# Designing a nanobody against ribonuclease VapC

The target is ribonuclease VapC from an Actinomycetes bacterium, and the binder is a 115-residue nanobody. The site is mostly helical, with nonpolar side chains flanked by charged ones. Every structure and binding outcome here comes from computation, not measurement.

Target sequence: MLVLDTSVLVYASGADHPLREPAVRLLHDVVAARISATTTPEVLQEYAHVRARRRDRAGAFAQAERFAELLGPLTIVNTRDVLEGLRIWSQTSSLGAFDSVVAAVAISHGWEAVSSDRGFGSVAGLKWIDLAGY

Starting nanobody, numbered sequentially along its chain: QVQLVESGGGLVQAGGSLRLSCAASGFTLSDDLTYWYRQAPGKEREWVAAIWDLIGLIEYADSVKGRFTISRDNAKNTVYLQMNSLKPEDTAVYYCYVKSRDKYWGQGTQVTVSA

Predicted structure:
């Protein structure tokens, strides 16, 4: 099972960027059922926020809803996941607090996290797939 | 009320062509991930092709790549499957499936390819 961070969704649905192709290829594999992937509700929230800055909120919602349908059922983030993420964040200088919670979710389920943020590579016990190499 | 209606199936000789249609009412197909699935007698339903405008996705199962083409006509709110170079192993009931909150399936259309 893969846990996708916000960067995967942003690059796949965004303008021309070197990471668009690997992001789209990953989502092709999900659509074709060659791999299994999920995300968290909070990733969709962040995705919608990022998209709304470029366009309108109705469009951002529509896009987030479609990713929720593809990647569902989403993984619920509970208090334990958040606190474990913040513990990782406190011990890691290269990963933000939000992404550290995504890492904690991946670790707690024995899943792999997919992200373009190289800071994921510094998290002990995390199986990270660099989006750039997908 | 959401409906998906497939049409265009029939009997065709091997090497022939058919064009299947999936017409939608009650929602707009261009917003949703849409699949063609097929089910041969005694087998599980299998994915054939997918189209999704959000990320510009068009994807095919390996067994049909180069022979089948999925497309959409937004004015008619219809998704198509052009099937060329048909083989007897393509014989199946073909289903349109829209991956949304309610997971809509059509009733299916029979395709039979004779040797």
């Amino acid at each position: 099972m893969l846990v996708l961070d916000t960067s995967v969704l942003v690059y796949a649905s965004g303008a021309d960027h070197p990471l668009r192709e690997p992001a789209v290829r990953l989502l092709h594999d999900v659509v074709a059922a060659r791999i299994s992937a999920t995300t968290t509700p909070e990733v969709l929230q962040e995705y919608a926020h990022v998209r709304a800055r470029r366009r309108d909120r109705a469009g951002a919602f529509a896009q987030a809803e479609r990713f929720a349908e593809l990647l569902g059922p989403l993984t619920i983030v509970n208090t334990r996941d958040v606190l474990e993420g913040l513990r990782i964040w406190s011990q890691t200088s290269s990963l933000g607090a939000f992404d550290s919670v995504v890492a904690a979710v991946a670790i707690s389920h024995g899943w792999e996290a997919v992200s373009s943020d190289r800071g994921f590579g510094s998290v002990a016990g995390l199986k990270w797939i660099d989006l750039a190499g997908y | 009320q959401v409906q998906l209606v497939e049409s265009g199936g029939g009997l065709v000789q091997a090497g022939g062509s058919l064009r299947l249609s999936c017409a939608a009412s009650g929602f707009t197909l261009s917003d949703d991930l849409t699949y063609w699935y097929r089910q041969a007698p005694g087998k599980e339903r299998e994915w054939v092709a997918a189209i999704w405008d959000l990320i510009g996705l068009i994807e095919y199962a390996d067994s049909v790549k180069g022979r089948f083409t999925i497309s959409r006509d937004n004015a008619k709110n219809t998704v198509y499957l052009q099937m060329n170079s048909l083989k007897p192993e393509d014989t199946a009931v073909y289903y349109c499936y829209v991956k949304s909150r309610d997971k809509y399936w059509g009733q299916g259309t029979q395709v039979t390819v004779s040797a």

The site's nonpolar residues include V24, L27, V31, F67 and L70, with H28, R34, R66 and E69 among their polar neighbours. At the start, the nanobody's CDR2 loop supplies most contacts, through W52, L54, I55, L57 and E59. Each candidate is made from, and compared with, the best design so far, called the reference.

## I58M

What happens when methionine replaces I58 in CDR2? Predicted affinity is about the same, and the reference stays. Either side chain only grazes the target's H28, so there seems to be little contact to gain or lose.

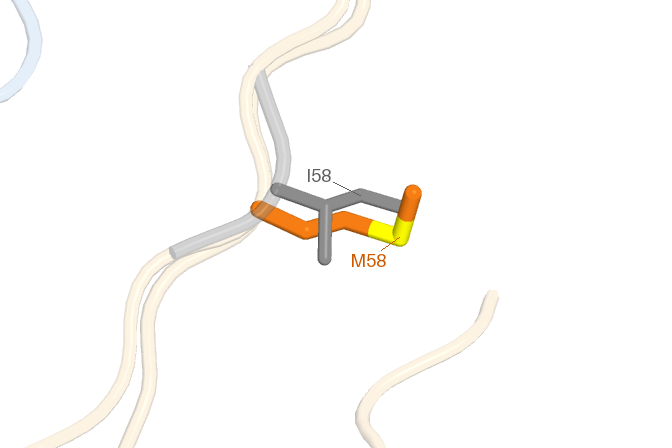
I58M, with the old side chain gray and the new one orange; target residues, blue in these close-ups, are too distant to be drawn here. Dashes in these pictures mark polar contacts in a single prediction; the description keeps to bonds found in a majority of the models.

## L33V

How does the shorter valine fare at position 33 in CDR1? Predicted affinity is far lower, so leucine stays. L33 only brushes the target's L70, yet the candidate cannot be placed reliably on the target. That faint contact does not explain the loss; leucine may help shape the loop.

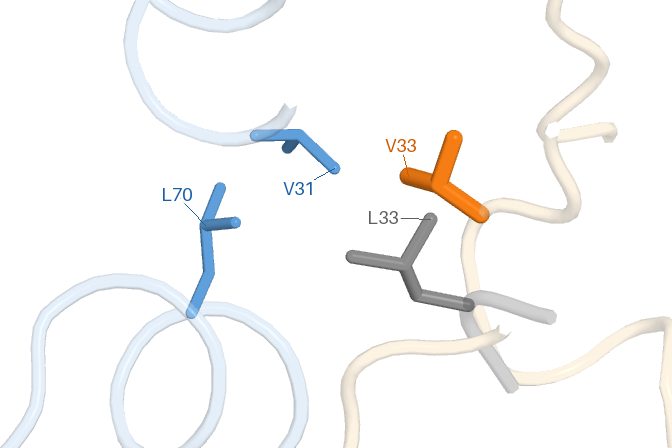
L33V beside target residues V31 and L70.

## W52Q

What does glutamine do in place of CDR2's W52? It gives a much lower predicted affinity and is dropped. Tryptophan lies against the target's R66, F67 and L70, whereas the mutant has no dependable binding pose. A smaller, polar side chain probably cannot cover this broad, largely nonpolar patch.

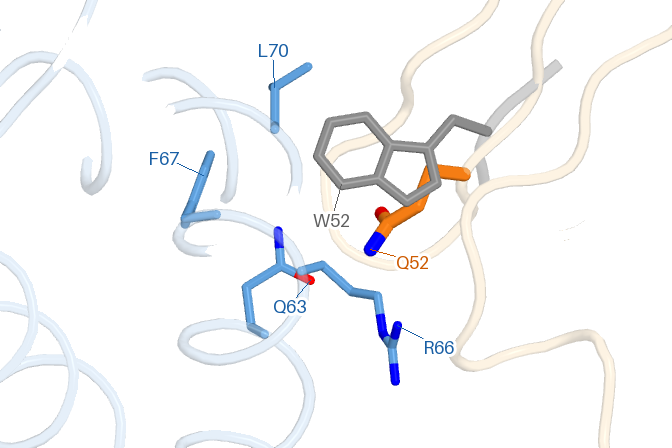
W52Q with target residues Q63, R66, F67 and L70.

## D32L

What follows from exchanging D32 in CDR1 for leucine? Predicted affinity is far higher, and this candidate becomes the reference. Aspartate forms a salt bridge with the target's R66, while leucine rests against that same arginine. The binder also gives up D31's backbone hydrogen bond to R66 and I55's contact with target S13.

Arginine has a hydrocarbon stem as well as a charged tip. Covering it may be worth more than an exposed salt bridge, which competes with water. Removing a negative charge near the target's E69 may also help.

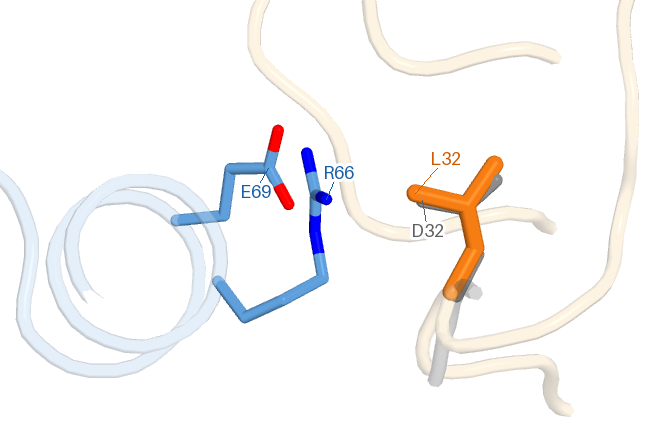
D32L next to target residues R66 and E69.

## Y35Q+S100Q

How does the design respond to glutamines at 35 in CDR1 and 100 in CDR3? Predicted affinity ends up much lower, and neither is kept. Y35 leans on the target's V31 and hydrogen-bonds to its backbone, but Q35 hardly reaches it. Q100 skims target E65, R66 and E69, where serine skimmed only E69.

Elsewhere, the binder's K99 loses target L70, while D31 regains its bond to R66, and I55 touches S13 and makes a backbone hydrogen bond with R20. Losing the tyrosine's grip is a plausible cause, though the pair cannot be separated.

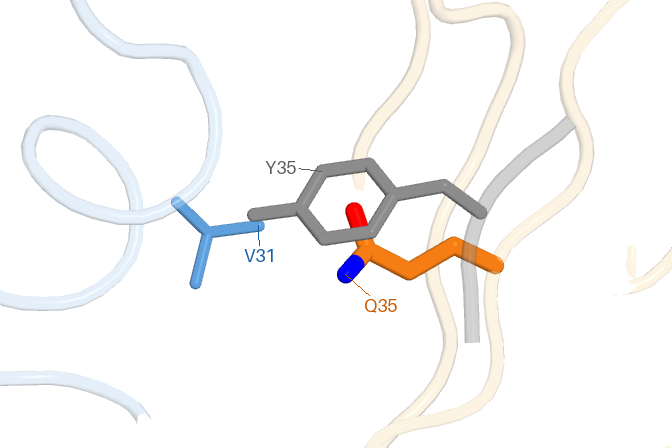
Y35Q beside target residue V31.

## L54F+K99R

What comes of phenylalanine at 54 in CDR2 together with arginine at 99 in CDR3? Predicted affinity is higher, and both enter the reference. F54 keeps leucine's contacts with the target's Q63, R66 and F67 and extends to S13. R99 touches target L70, as lysine does, and adds hydrogen bonds to the backbone of E69 and L70. The binder's I55 trades contact with A12 for a backbone hydrogen bond with R20.

A larger ring can fill more space, and arginine's forked tip suits neighbouring backbone carbonyls. Either or both could account for the gain.

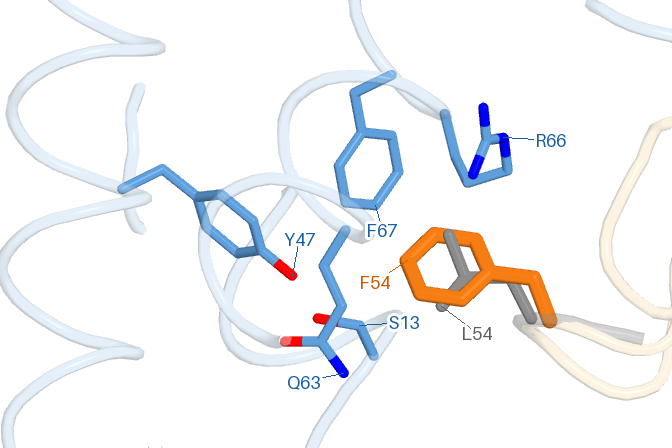
L54F among target residues S13, Y47, Q63, R66 and F67.

## Y35F+R101F

What is the effect of phenylalanines at 35 in CDR1 and 101 in CDR3? The pair has lower predicted affinity and is set aside. F35 still meets the target's V31 but lacks the hydroxyl that bonds to its backbone. F101 settles against target A68 and E69, giving up arginine's salt bridge to E65. The new packing apparently does not repay the lost polar contacts, though each mutation's share is unknown.

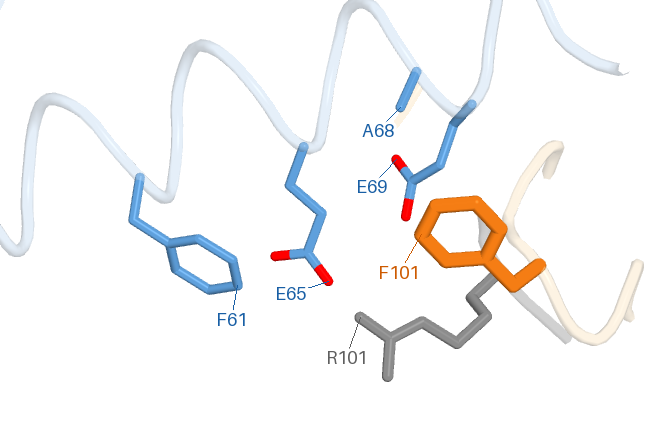
R101F with target residues F61, E65, A68 and E69.

## W52M+L57V

Where do methionine at 52 and valine at 57 leave CDR2? Predicted affinity is far lower, so the reference stands. W52 covers the target's R66, F67 and L70, and L57 covers H28 and V31; with both shrunk, no convincing complex emerges. Together with W52Q, this suggests that position 52 needs its large ring, but valine may contribute to the loss.

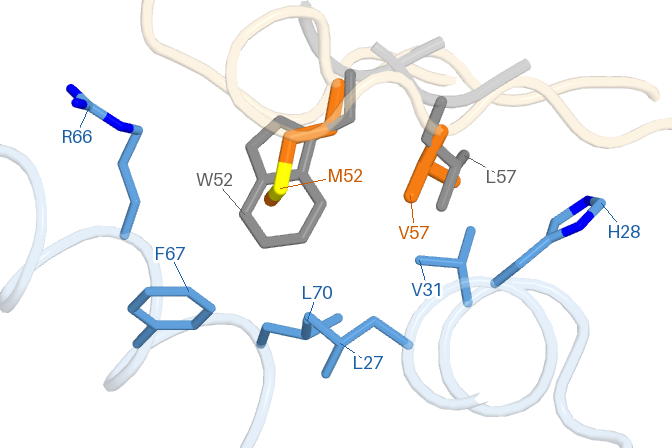
W52M+L57V facing target residues L27, H28, V31, R66, F67 and L70.

## L57I

Does it matter if L57 becomes its isomer, isoleucine? Predicted affinity comes out higher, making this the new reference. I57 retains the target's H28 and V31 and also reaches L27. Nearby, the binder's W52 gains V31, and I55 gains A12 and V24 while losing its hydrogen bond with R20. With size unchanged, the different branching seems to seat the loop more snugly against the nonpolar surface.

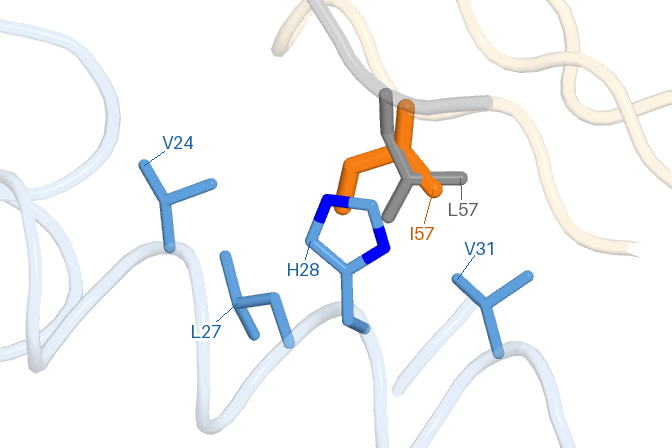
L57I against target residues V24, L27, H28 and V31.

## E59H

What changes with histidine in place of E59 in CDR2? Much lower predicted affinity results, and glutamate stays. E59 hydrogen-bonds to the target's H28, contacts H28, V31 and A32, and forms a salt bridge with R34. Histidine hydrogen-bonds to H28 and R34 but loses the salt bridge and V31. The binder's I55 also slips away from A12, V24 and F67.

Here the negative charge appears to matter, perhaps by anchoring the loop. Compare D32L: salt bridges on one surface can differ greatly in value.

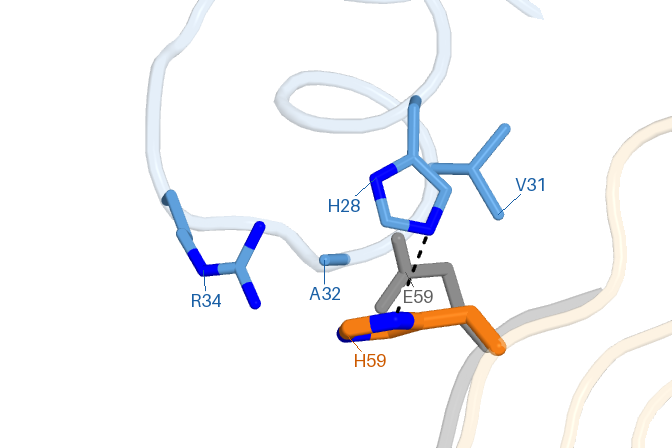
E59H with target residues H28, V31, A32 and R34.

## R99F

How does an aromatic ring do at 99 in CDR3? Predicted affinity is far lower, so arginine remains. R99 bonds to the backbone of the target's E69 and L70 and lies against L70, whereas phenylalanine only rests on E69. The binder's W52 also loses V31. The ring has no hydrogen-bond donor for those carbonyls, which likely explains part of the drop.

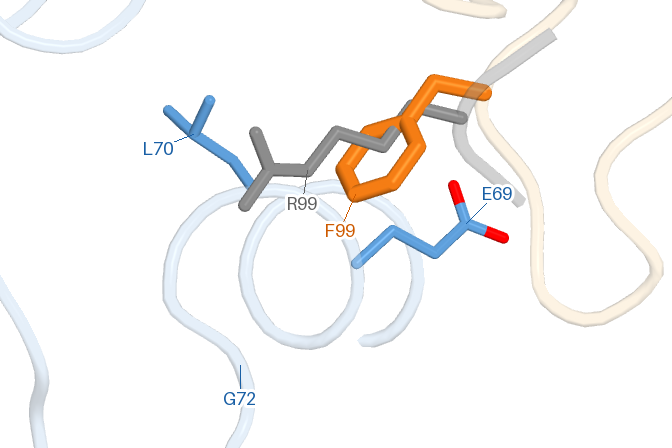
R99F near target residues E69, L70 and G72.

## F54L+R99N

What if 54 returns to leucine while 99 becomes asparagine? This candidate's predicted affinity is lower, and it is not carried forward. L54 keeps the target's Q63 and R66 but lacks phenylalanine's contacts with S13 and F67. N99 still bonds to the E69 backbone but no longer engages L70.

The binder's R101 gains a backbone hydrogen bond with E69, while W52 loses V31 and I55 loses A12. Shorter reach at either mutated position could be responsible.

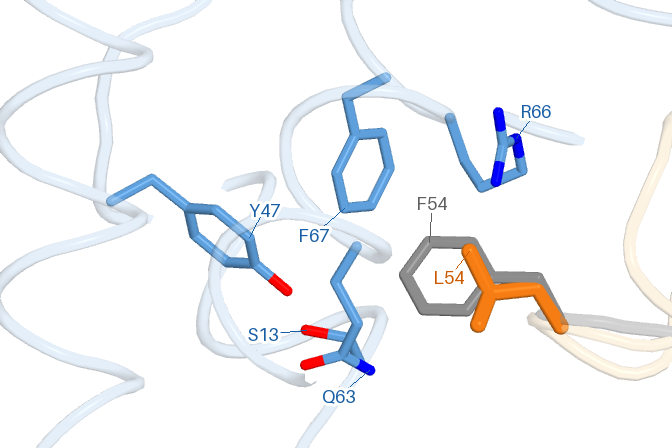
F54L among target residues S13, Y47, Q63, R66 and F67.

## L33G

What happens when glycine removes the side chain at 33 in CDR1? Predicted affinity is again far lower, and leucine is retained. In the current reference, L33 sits against the target's V31; the glycine candidate finds no reliable placement. Since valine has a similar effect, leucine's full length may be needed to fill space or support the loop.

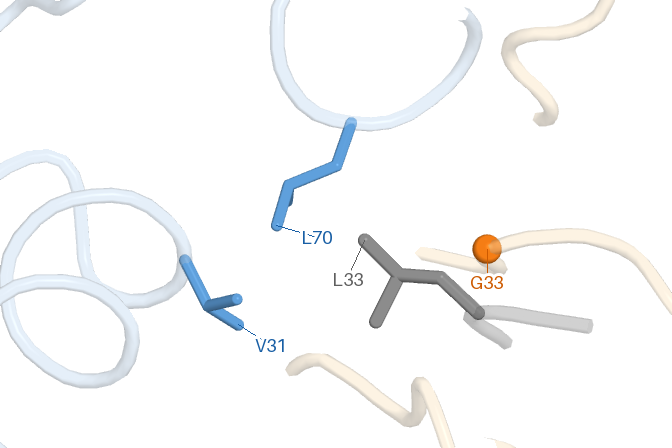
L33G beside target residues V31 and L70.

## F54L+I57F

What results from moving CDR2's phenylalanine from 54 to 57, leaving leucine at 54? The reference holds, as predicted affinity is much lower. F54's contacts with the target's S13, Q63, R66 and F67, and I57's with L27, H28 and V31, give way to an uncertain pose. Earlier designs dock with L54, so crowding by F57 is a reasonable suspicion, although I57F is not tested alone.

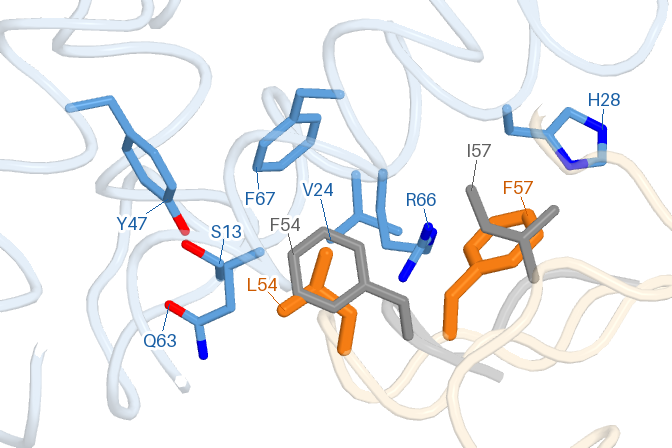
F54L+I57F with target residues S13, V24, H28, Y47, Q63, R66 and F67.

## D31E

What does lengthening D31 in CDR1 to glutamate do? Predicted affinity is essentially unchanged, and aspartate stays. Both acids make only glancing contact with the target's R66, so the extra length appears to add nothing.

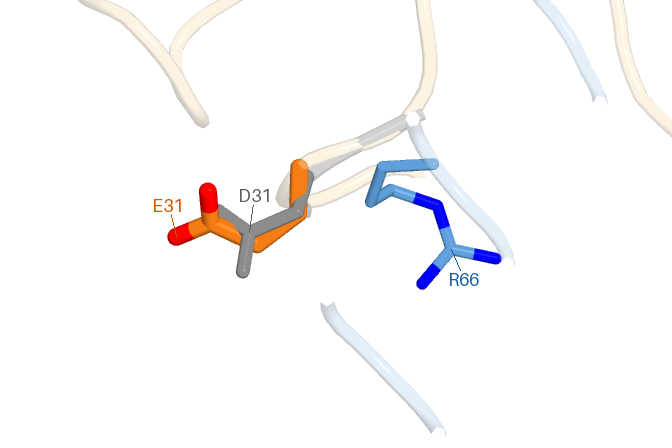
D31E near target residue R66.

## The final design

The best design carries D32L+L54F+K99R+L57I. Its predicted affinity is far higher than the starting nanobody's, and its interface is modelled with confidence.

Final sequence: QVQLVESGGGLVQAGGSLRLSCAASGFTLSDLLTYWYRQAPGKEREWVAAIWDFIGIIEYADSVKGRFTISRDNAKNTVYLQMNSLKPEDTAVYYCYVRSRDKYWGQGTQVTVSA

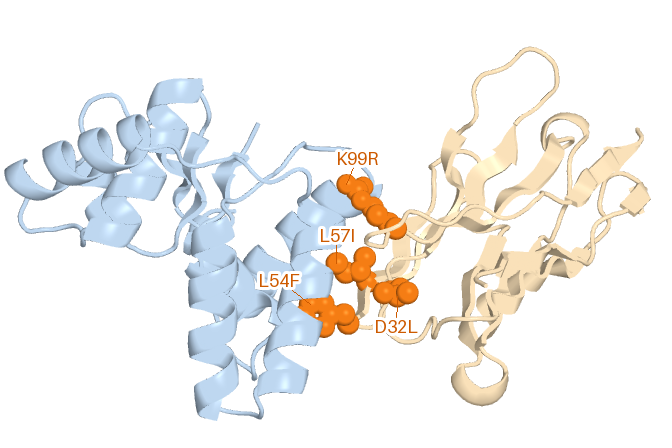
The final complex, with the target pale blue, the binder pale orange and side chains that differ from the start as orange spheres.

## What this target wants from a binder

The predictions favor a closely fitted nonpolar core. Binder W52 and F54 supply large rings around the target's R66 and F67, while I55 and I57 provide branched side chains along the helix bearing V24, L27 and V31. Leucine is preferred at 32, against target R66, and at 33, beside V31. Framework W47 contacts target A32 but is never varied.

Around that core, the predictions favor specific polar partners: an acid at binder position 59 for target R34, arginine at 99 for the E69 and L70 backbone, and probably tyrosine at 35 for the V31 backbone. They argue against shrinking 33 or 52, removing the charge at 59, placing phenylalanine at 99 and, less certainly, adding bulk at 57. The conservative changes tried at 31 and 58 make little difference.